# Reshaping a nanobody against a Pedobacter PIN domain protein

The starting design is a nanobody whose three binding loops, the CDRs, rest on a mostly helical surface of a PIN domain-containing protein from Pedobacter. All structures and outcomes here come from computation, not from measured binding.

Target sequence: MTLLLDTNIILDIILVREPFFQDSSKIFELIDGTIIKRCITASSITDIYYIVKKNSGHSNAISFIESLIITVDPLNVNRDTITLALHSNFSDFEDAVQSASAELNNVDFIISRNTKDFTAGKIPAQTPTDFLKKHKNN

Starting nanobody: EVQLVESGGGLVQPGGSLTLSCAASGSTSGLIGMAWYRQAPGKKRELVAGISIIDNIRYADSVKGRFTISRDNAKNSVYLQMNSLRAEDTAVYYCAVLLFSREKFTHWGQGTLVTVSS

The predicted pose of the binder on its target:
Amino acid sequence: MTLLLDTNIILDIILVREPFFQDSSKIFELIDGTIIKRCITASSITDIYYIVKKNSGHSNAISFIESLIITVDPLNVNRDTITLALHSNFSDFEDAVQSASAELNNVDFIISRNTKDFTAGKIPAQTPTDFLKKHKNN
Amino acid sequence: EVQLVESGGGLVQPGGSLTLSCAASGSTSGLIGMAWYRQAPGKKRELVAGISIIDNIRYADSVKGRFTISRDNAKNSVYLQMNSLRAEDTAVYYCAVLLFSREKFTHWGQGTLVTVSS
């Protein structure tokens, strides 16, 4: 099973943002990464870099990204991704690119705090909470 | 691997103060944040305070205004200043670090006992 993590899943953790911080952390804590593959888009990595750099400097941001990609696989954002996103019915282009990347990489679910943002795409979205309920008993 | 060393627990009277310390050593790259949890007898372990790598802080409602979390980036250490201690603060306090690794996301200390009693 392969998940695409919306950029905000990582941001909710590093910004300690409720209501999703605890369940977003559980995506990493309670789910064995050898059975469930976690991915993010390459463009999400640059967003995460700038947030960490602004607060903790370049070296800490690079070290953070190096560690993130140990457990979360970056997916390509290339011409095919952009072309698919441009021809979509999404109103938000960043969401279109994430949905297109998920589709082109055979992702099973997009994990996002706002599942409505992905209804125009082929890949279903779930909140961290809903995913954990359906795929792991508490 | 990551090793966590907690200190600062003990017996204190109501209204007193304690400072807990936790030092992380070993493989600490990918550190996302550090936190203090506590577990009283017969209760679930609960978050007391957390601090992220970008210094965003969260407190449990029960400790706001009384407890202060801080960290020393150079030492990979986290501190919990506990003031105005109450009997209900009696618990084993656990240091936790959150980090990306191939093995575990959350790493726990062995715990330090805080007892608030007359």

Numbering runs sequentially along each chain, without an antibody scheme. In CDR3, Phe100 lies against target Phe28, Phe64, Ser67, Leu68 and Thr71, while Phe105 covers target Ile13, Ser25, Phe28 and Glu29. Ile32 of CDR1 meets target Ile13 and Phe64. In CDR2, Ser52, Asn56 and Arg58 hydrogen-bond to the target backbone from Ile14 to Val16.

Each variant is built on, and compared with, the best design so far, called the template. Mutations are always in the nanobody.

## N56A/F100M

What happens when Asn56 becomes alanine and Phe100 becomes methionine?

Prediction: The variant ranks level with the template, which stays. Ala56 still touches target Leu15 but cannot hydrogen-bond to its backbone. Met100 keeps most of the ring's contacts, losing target Phe64, and nanobody Arg102 gains a hydrogen bond to the backbone of target Ile70. A long, flexible hydrophobic side chain seems an adequate substitute for the ring.

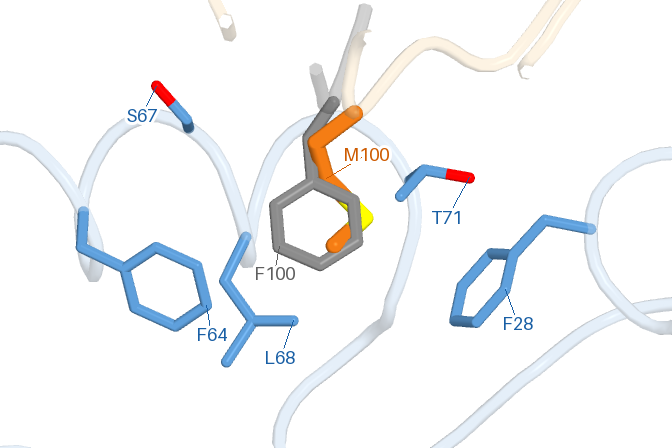
F100M beside target Phe28, Phe64 and Leu68, with the old side chain gray, the new one orange and target residues blue. Only one of the repeated predictions is pictured each time, with dashes for its possible hydrogen bonds; the text follows the consensus of the predictions, so the two can differ.

## I32S/S101F

How does serine at position 32 fare together with phenylalanine at 101?

Prediction: A large predicted loss, and neither mutation is kept. The variant cannot be placed reliably on the target, so its contacts are unknown. Serine may be too small and polar for target Ile13 and Phe64, or the new ring may crowd target Ile70 and Thr71, which Ser101 only grazes.

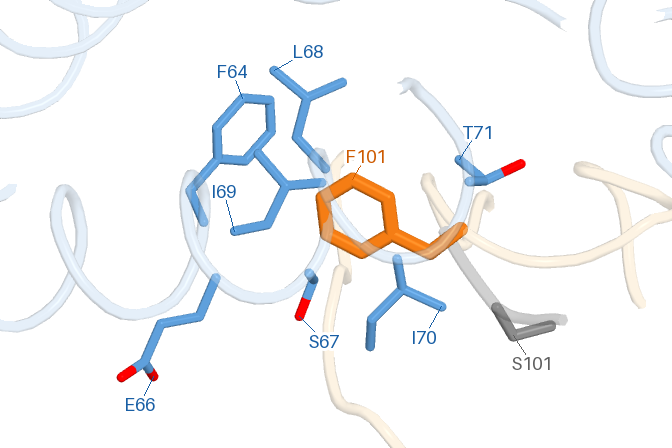
S101F, with the variant laid onto the template's pose, near target Ser67, Ile70 and Thr71.

## I53H

What does histidine do in place of Ile53 in CDR2?

Prediction: The ranking hardly moves, and Ile53 stays. The isoleucine's backbone hydrogen-bonds to target Ser56, whereas His53 merely brushes target Ile14, Asn60 and Phe64. Nanobody Ile54 picks up contact with target Ser56, while nanobody Asn56 loses its hydrogen bond to target Leu15.

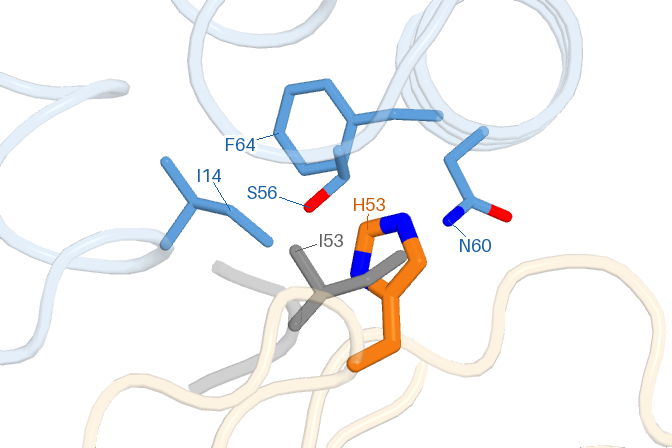
I53H with target Ile14, Ser56, Asn60 and Phe64.

## I53S

And serine at the same position?

Prediction: It comes out ahead in the prediction, and I53S joins the template. Ser53 only skims target Ile14, without the backbone bond to target Ser56. Its neighbor Ile54 trades target Leu15 and Asn55 for Ser56 and Asn60, and nanobody Gly30 loses its backbone bond to target Ser67. The loop may settle more comfortably, but the contacts give no clear explanation.

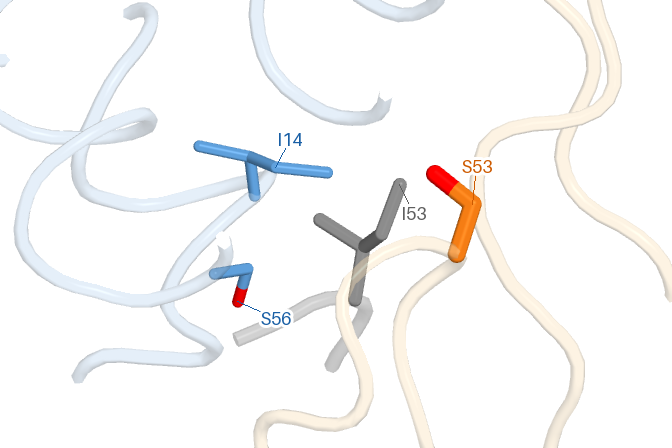
I53S with target Ile14 and Ser56.

## F100T

What follows from replacing Phe100 in CDR3 with threonine?

Prediction: The variant ranks far lower and is dropped. Phe100 fills a largely hydrophobic patch around target Phe28, Phe64 and Leu68; with threonine, no dependable binding arrangement emerges. Since methionine is tolerated, the likely problem is threonine's short reach and polar hydroxyl.

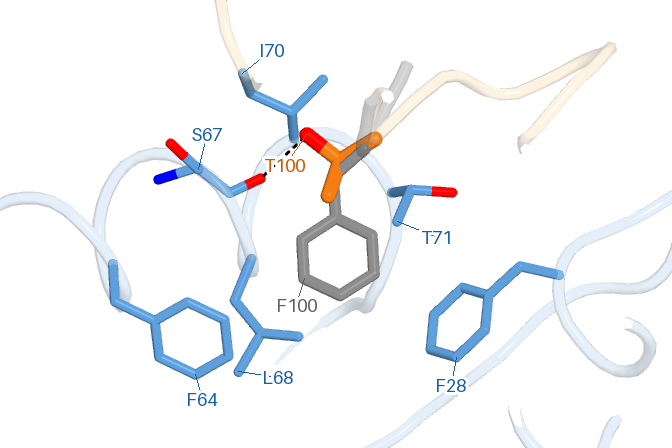
F100T among target Phe28, Phe64, Leu68 and Thr71.

## G30L/E103R

What if Gly30 in CDR1 becomes leucine and Glu103 in CDR3 becomes arginine?

Prediction: The pair is predicted to impair binding, so the template stands. Where glycine makes only glancing contact, Leu30 rests on target Ser67 and Ile70 and hydrogen-bonds to that serine through its backbone. Glu103 grazes target Ile31, but Arg103 finds no lasting partner. Nanobody Arg102 adds a backbone-to-backbone bond with target Gly33. These added contacts do not explain the loss, and neither mutation can be singled out.

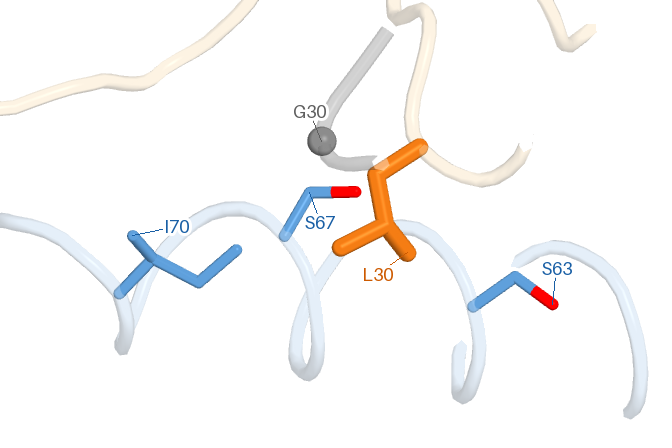
G30L near target Ser63, Ser67 and Ile70.

## N56L/T106N

How do leucine at 56 in CDR2 and asparagine at 106 in CDR3 compare with the template?

Prediction: Essentially a tie, and neither is carried forward. Leu56 touches target Leu15 as asparagine does. Asn106 preserves threonine's hydrogen bond to target Glu29 and also packs against it. Meanwhile, nanobody Ser52 lets go of target Ile14, and nanobody Arg58 of target Glu18.

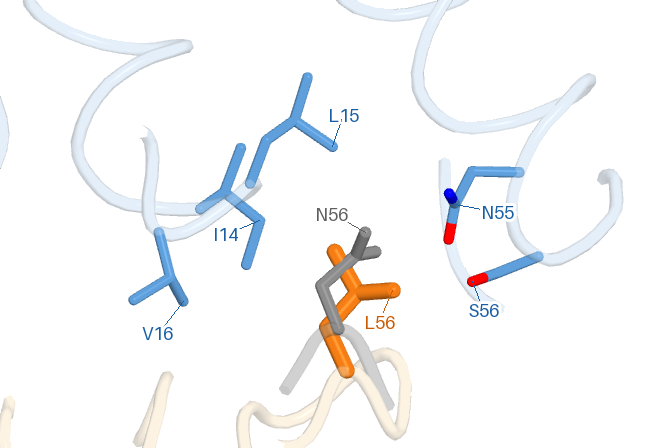
N56L with target Ile14, Leu15, Val16 and Asn55.

## S53K

What does lysine do in place of Ser53?

Prediction: No appreciable change, so Ser53 remains. Lysine's long chain reaches target Ile14 and Phe64, and it hydrogen-bonds to target Ser63 and Ser67, whereas serine scarcely meets the target. The cost of immobilizing a flexible, charged side chain may cancel the benefit.

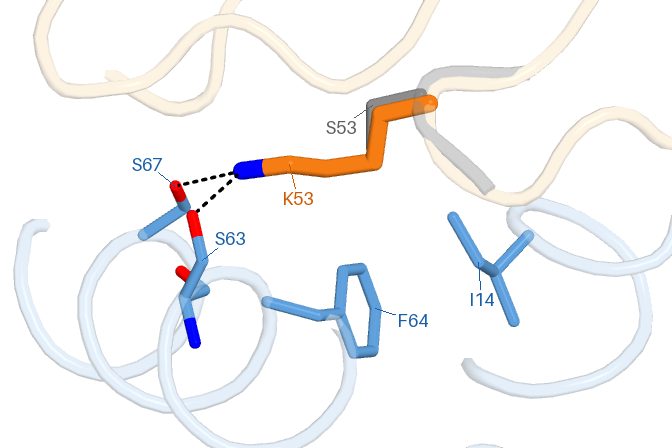
S53K with target Ile14, Ser63, Phe64 and Ser67.

## G30H/R58G

What happens when Gly30 becomes histidine and Arg58 in CDR2 becomes glycine?

Prediction: A large predicted gain, and both mutations enter the template. His30 turns a faint touch into packing against target Ser67 and Ile70, with a hydrogen bond to the serine. Gly58 gives up arginine's packing on target Val16 and Glu18. However, nanobody framework residue Leu47 now lies against target Phe21 and Gln22, forming a backbone hydrogen bond to the latter. Removing arginine may let the framework approach, though either mutation could drive the gain.

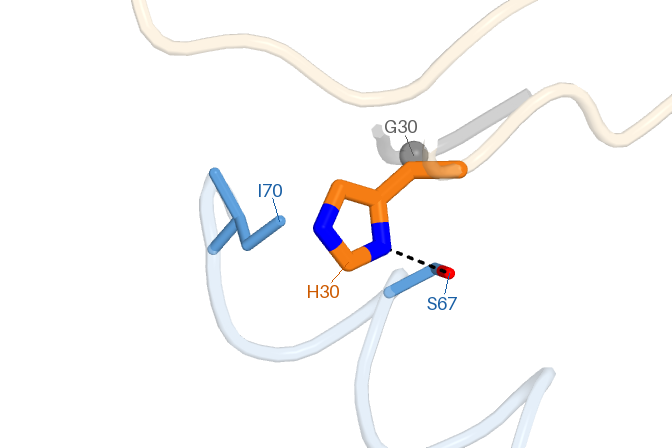
G30H with target Ser67 and Ile70.

## S52L

How does leucine fare in place of Ser52 in CDR2?

Prediction: It comes out far behind in the prediction and is discarded. Leu52 contacts target Ile14 and Val16 but lacks the hydroxyl that bonds to the Ile14 backbone. Although hydrogen bonds appear elsewhere, nanobody Leu47 loses its bond to target Gln22, and Phe105 its contact with target Ile13. Both the missing hydroxyl and the extra bulk may matter.

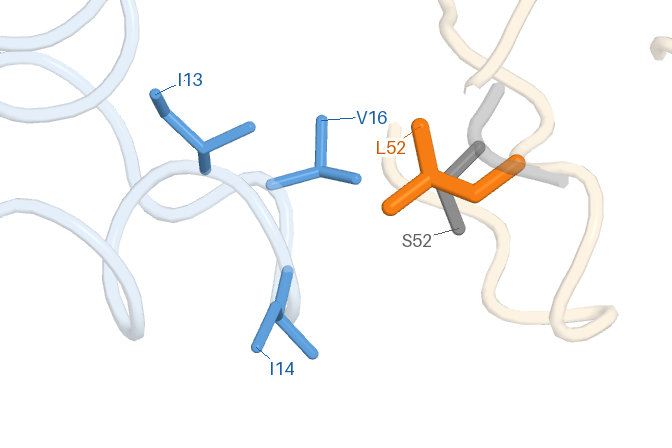
S52L with target Ile13, Ile14 and Val16.

## S52A/R102K

What about alanine at 52, with lysine replacing Arg102 in CDR3?

Prediction: This pair is predicted to impair binding greatly and is not kept. Ala52 still touches target Ile14, without the hydrogen bond, and nanobody Asn56 loses its bond to target Asn55. Lys102, like arginine, only skims target Ile70. Its role is not isolated, but the losses with both leucine and alanine suggest that Ser52's hydroxyl is important.

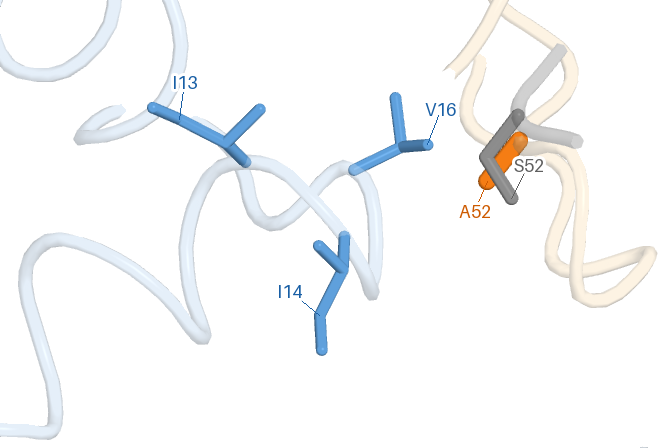
S52A with target Ile13, Ile14 and Val16.

## G33V

What does valine do in place of Gly33 in CDR1?

Prediction: The variant ranks higher and becomes the template. Glycine has no consistent contact with the target, while Val33 nestles against target Ile13 and Phe21. A compact, branched side chain probably helps by burying more of this hydrophobic surface.

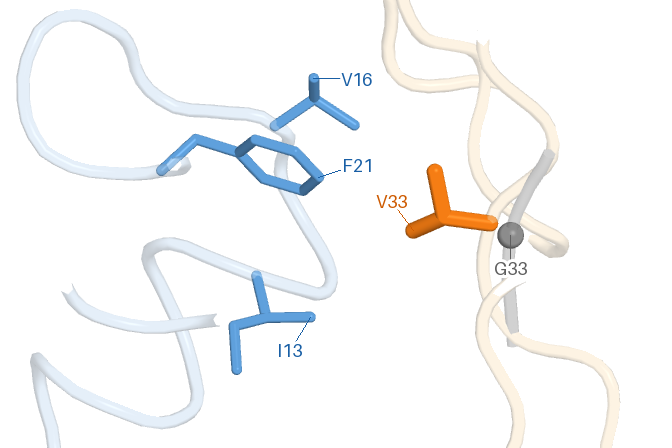
G33V with target Ile13, Val16 and Phe21.

## F100M/T106I

How does CDR3 respond to methionine at 100 and isoleucine at 106?

Prediction: The ranking holds about steady, leaving the template unchanged. Met100 retains target Phe28, Ser67 and Leu68 but again misses Phe64. Ile106 touches target Glu29 without threonine's hydrogen bond, and nanobody Ile54 loses contact with target Asn55. Methionine apparently covers enough of the hydrophobic patch.

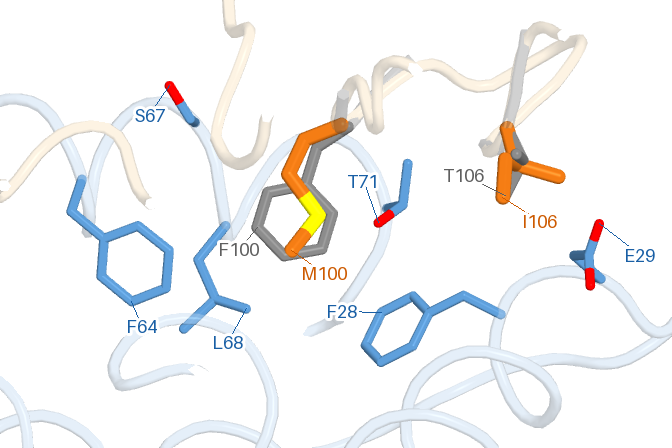
F100M/T106I with target Phe28, Glu29, Phe64 and Leu68.

## H30N/G58K

What if His30 becomes asparagine and Gly58 becomes lysine?

Prediction: The result is a large predicted loss, so His30 and Gly58 stay. Asn30 keeps the hydrogen bond to target Ser67 but no longer packs against target Ile70. Lys58 lies on target Val16 and Glu18, as arginine does, and nanobody Leu47 parts from target Gln22. This fits the idea that a long side chain at 58 holds the framework away, though the two mutations' effects cannot be separated.

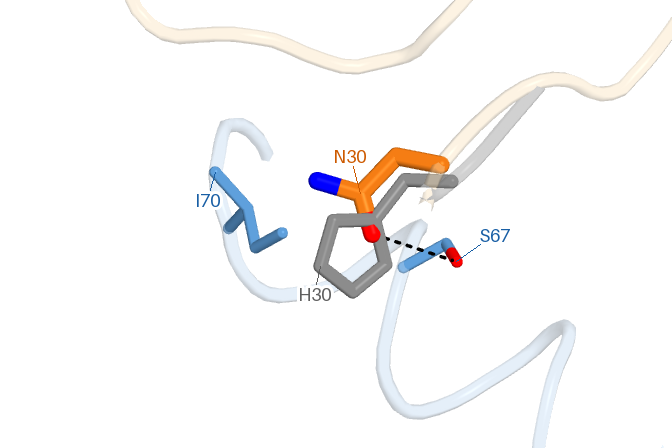
H30N with target Ser67 and Ile70.

## T106I

What does isoleucine at 106 do on its own?

Prediction: It ranks about even with the template, which keeps Thr106. Isoleucine maintains the packing against target Glu29 while giving up the hydrogen bond, suggesting that this bond contributes little.

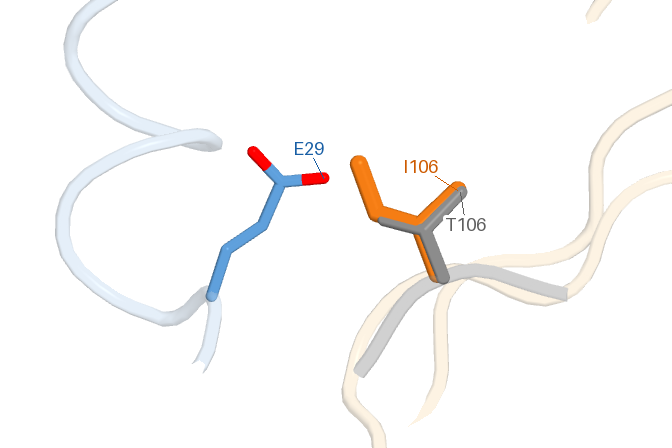
T106I with target Glu29.

## G30H/G33V/I53S/R58G

The best design overall carries these four mutations. It ranks far higher than the starting nanobody, and its interface is modelled with confidence.

Final nanobody: EVQLVESGGGLVQPGGSLTLSCAASGSTSHLIVMAWYRQAPGKKRELVAGISSIDNIGYADSVKGRFTISRDNAKNSVYLQMNSLRAEDTAVYYCAVLLFSREKFTHWGQGTLVTVSS

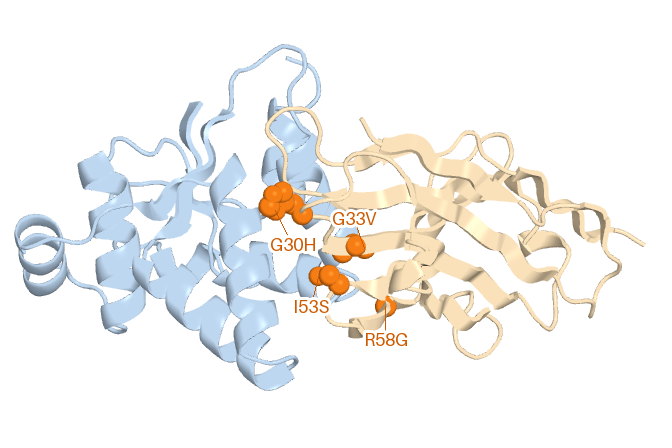
The final complex, with the target pale blue, the nanobody pale orange and side chains that differ from the start as orange spheres.

## What does this target want from a binder?

The predictions favor hydrophobic coverage of the target's helices. Nanobody position 100 suits a large nonpolar side chain, phenylalanine or methionine, against target Phe28 and Leu68. Valine at 33 adds coverage of target Ile13 and Phe21, with nanobody Ile32, Ile54, Leu98 and Phe105 supplying further packing.

Around that core, they favor serine at 52, bonded to the backbone of target Ile14, and serine over isoleucine at 53, where lysine does about as well as serine. Histidine at 30 and glycine at 58 are favored as a pair, accompanied by framework Leu47 reaching target Phe21 and Gln22. Positions 56 and 106 appear tolerant.

The predictions argue against replacing Ser52, putting a short polar residue at 100, and the combinations I32S/S101F, G30L/E103R and H30N/G58K. Extra contacts alone do not ensure a predicted gain.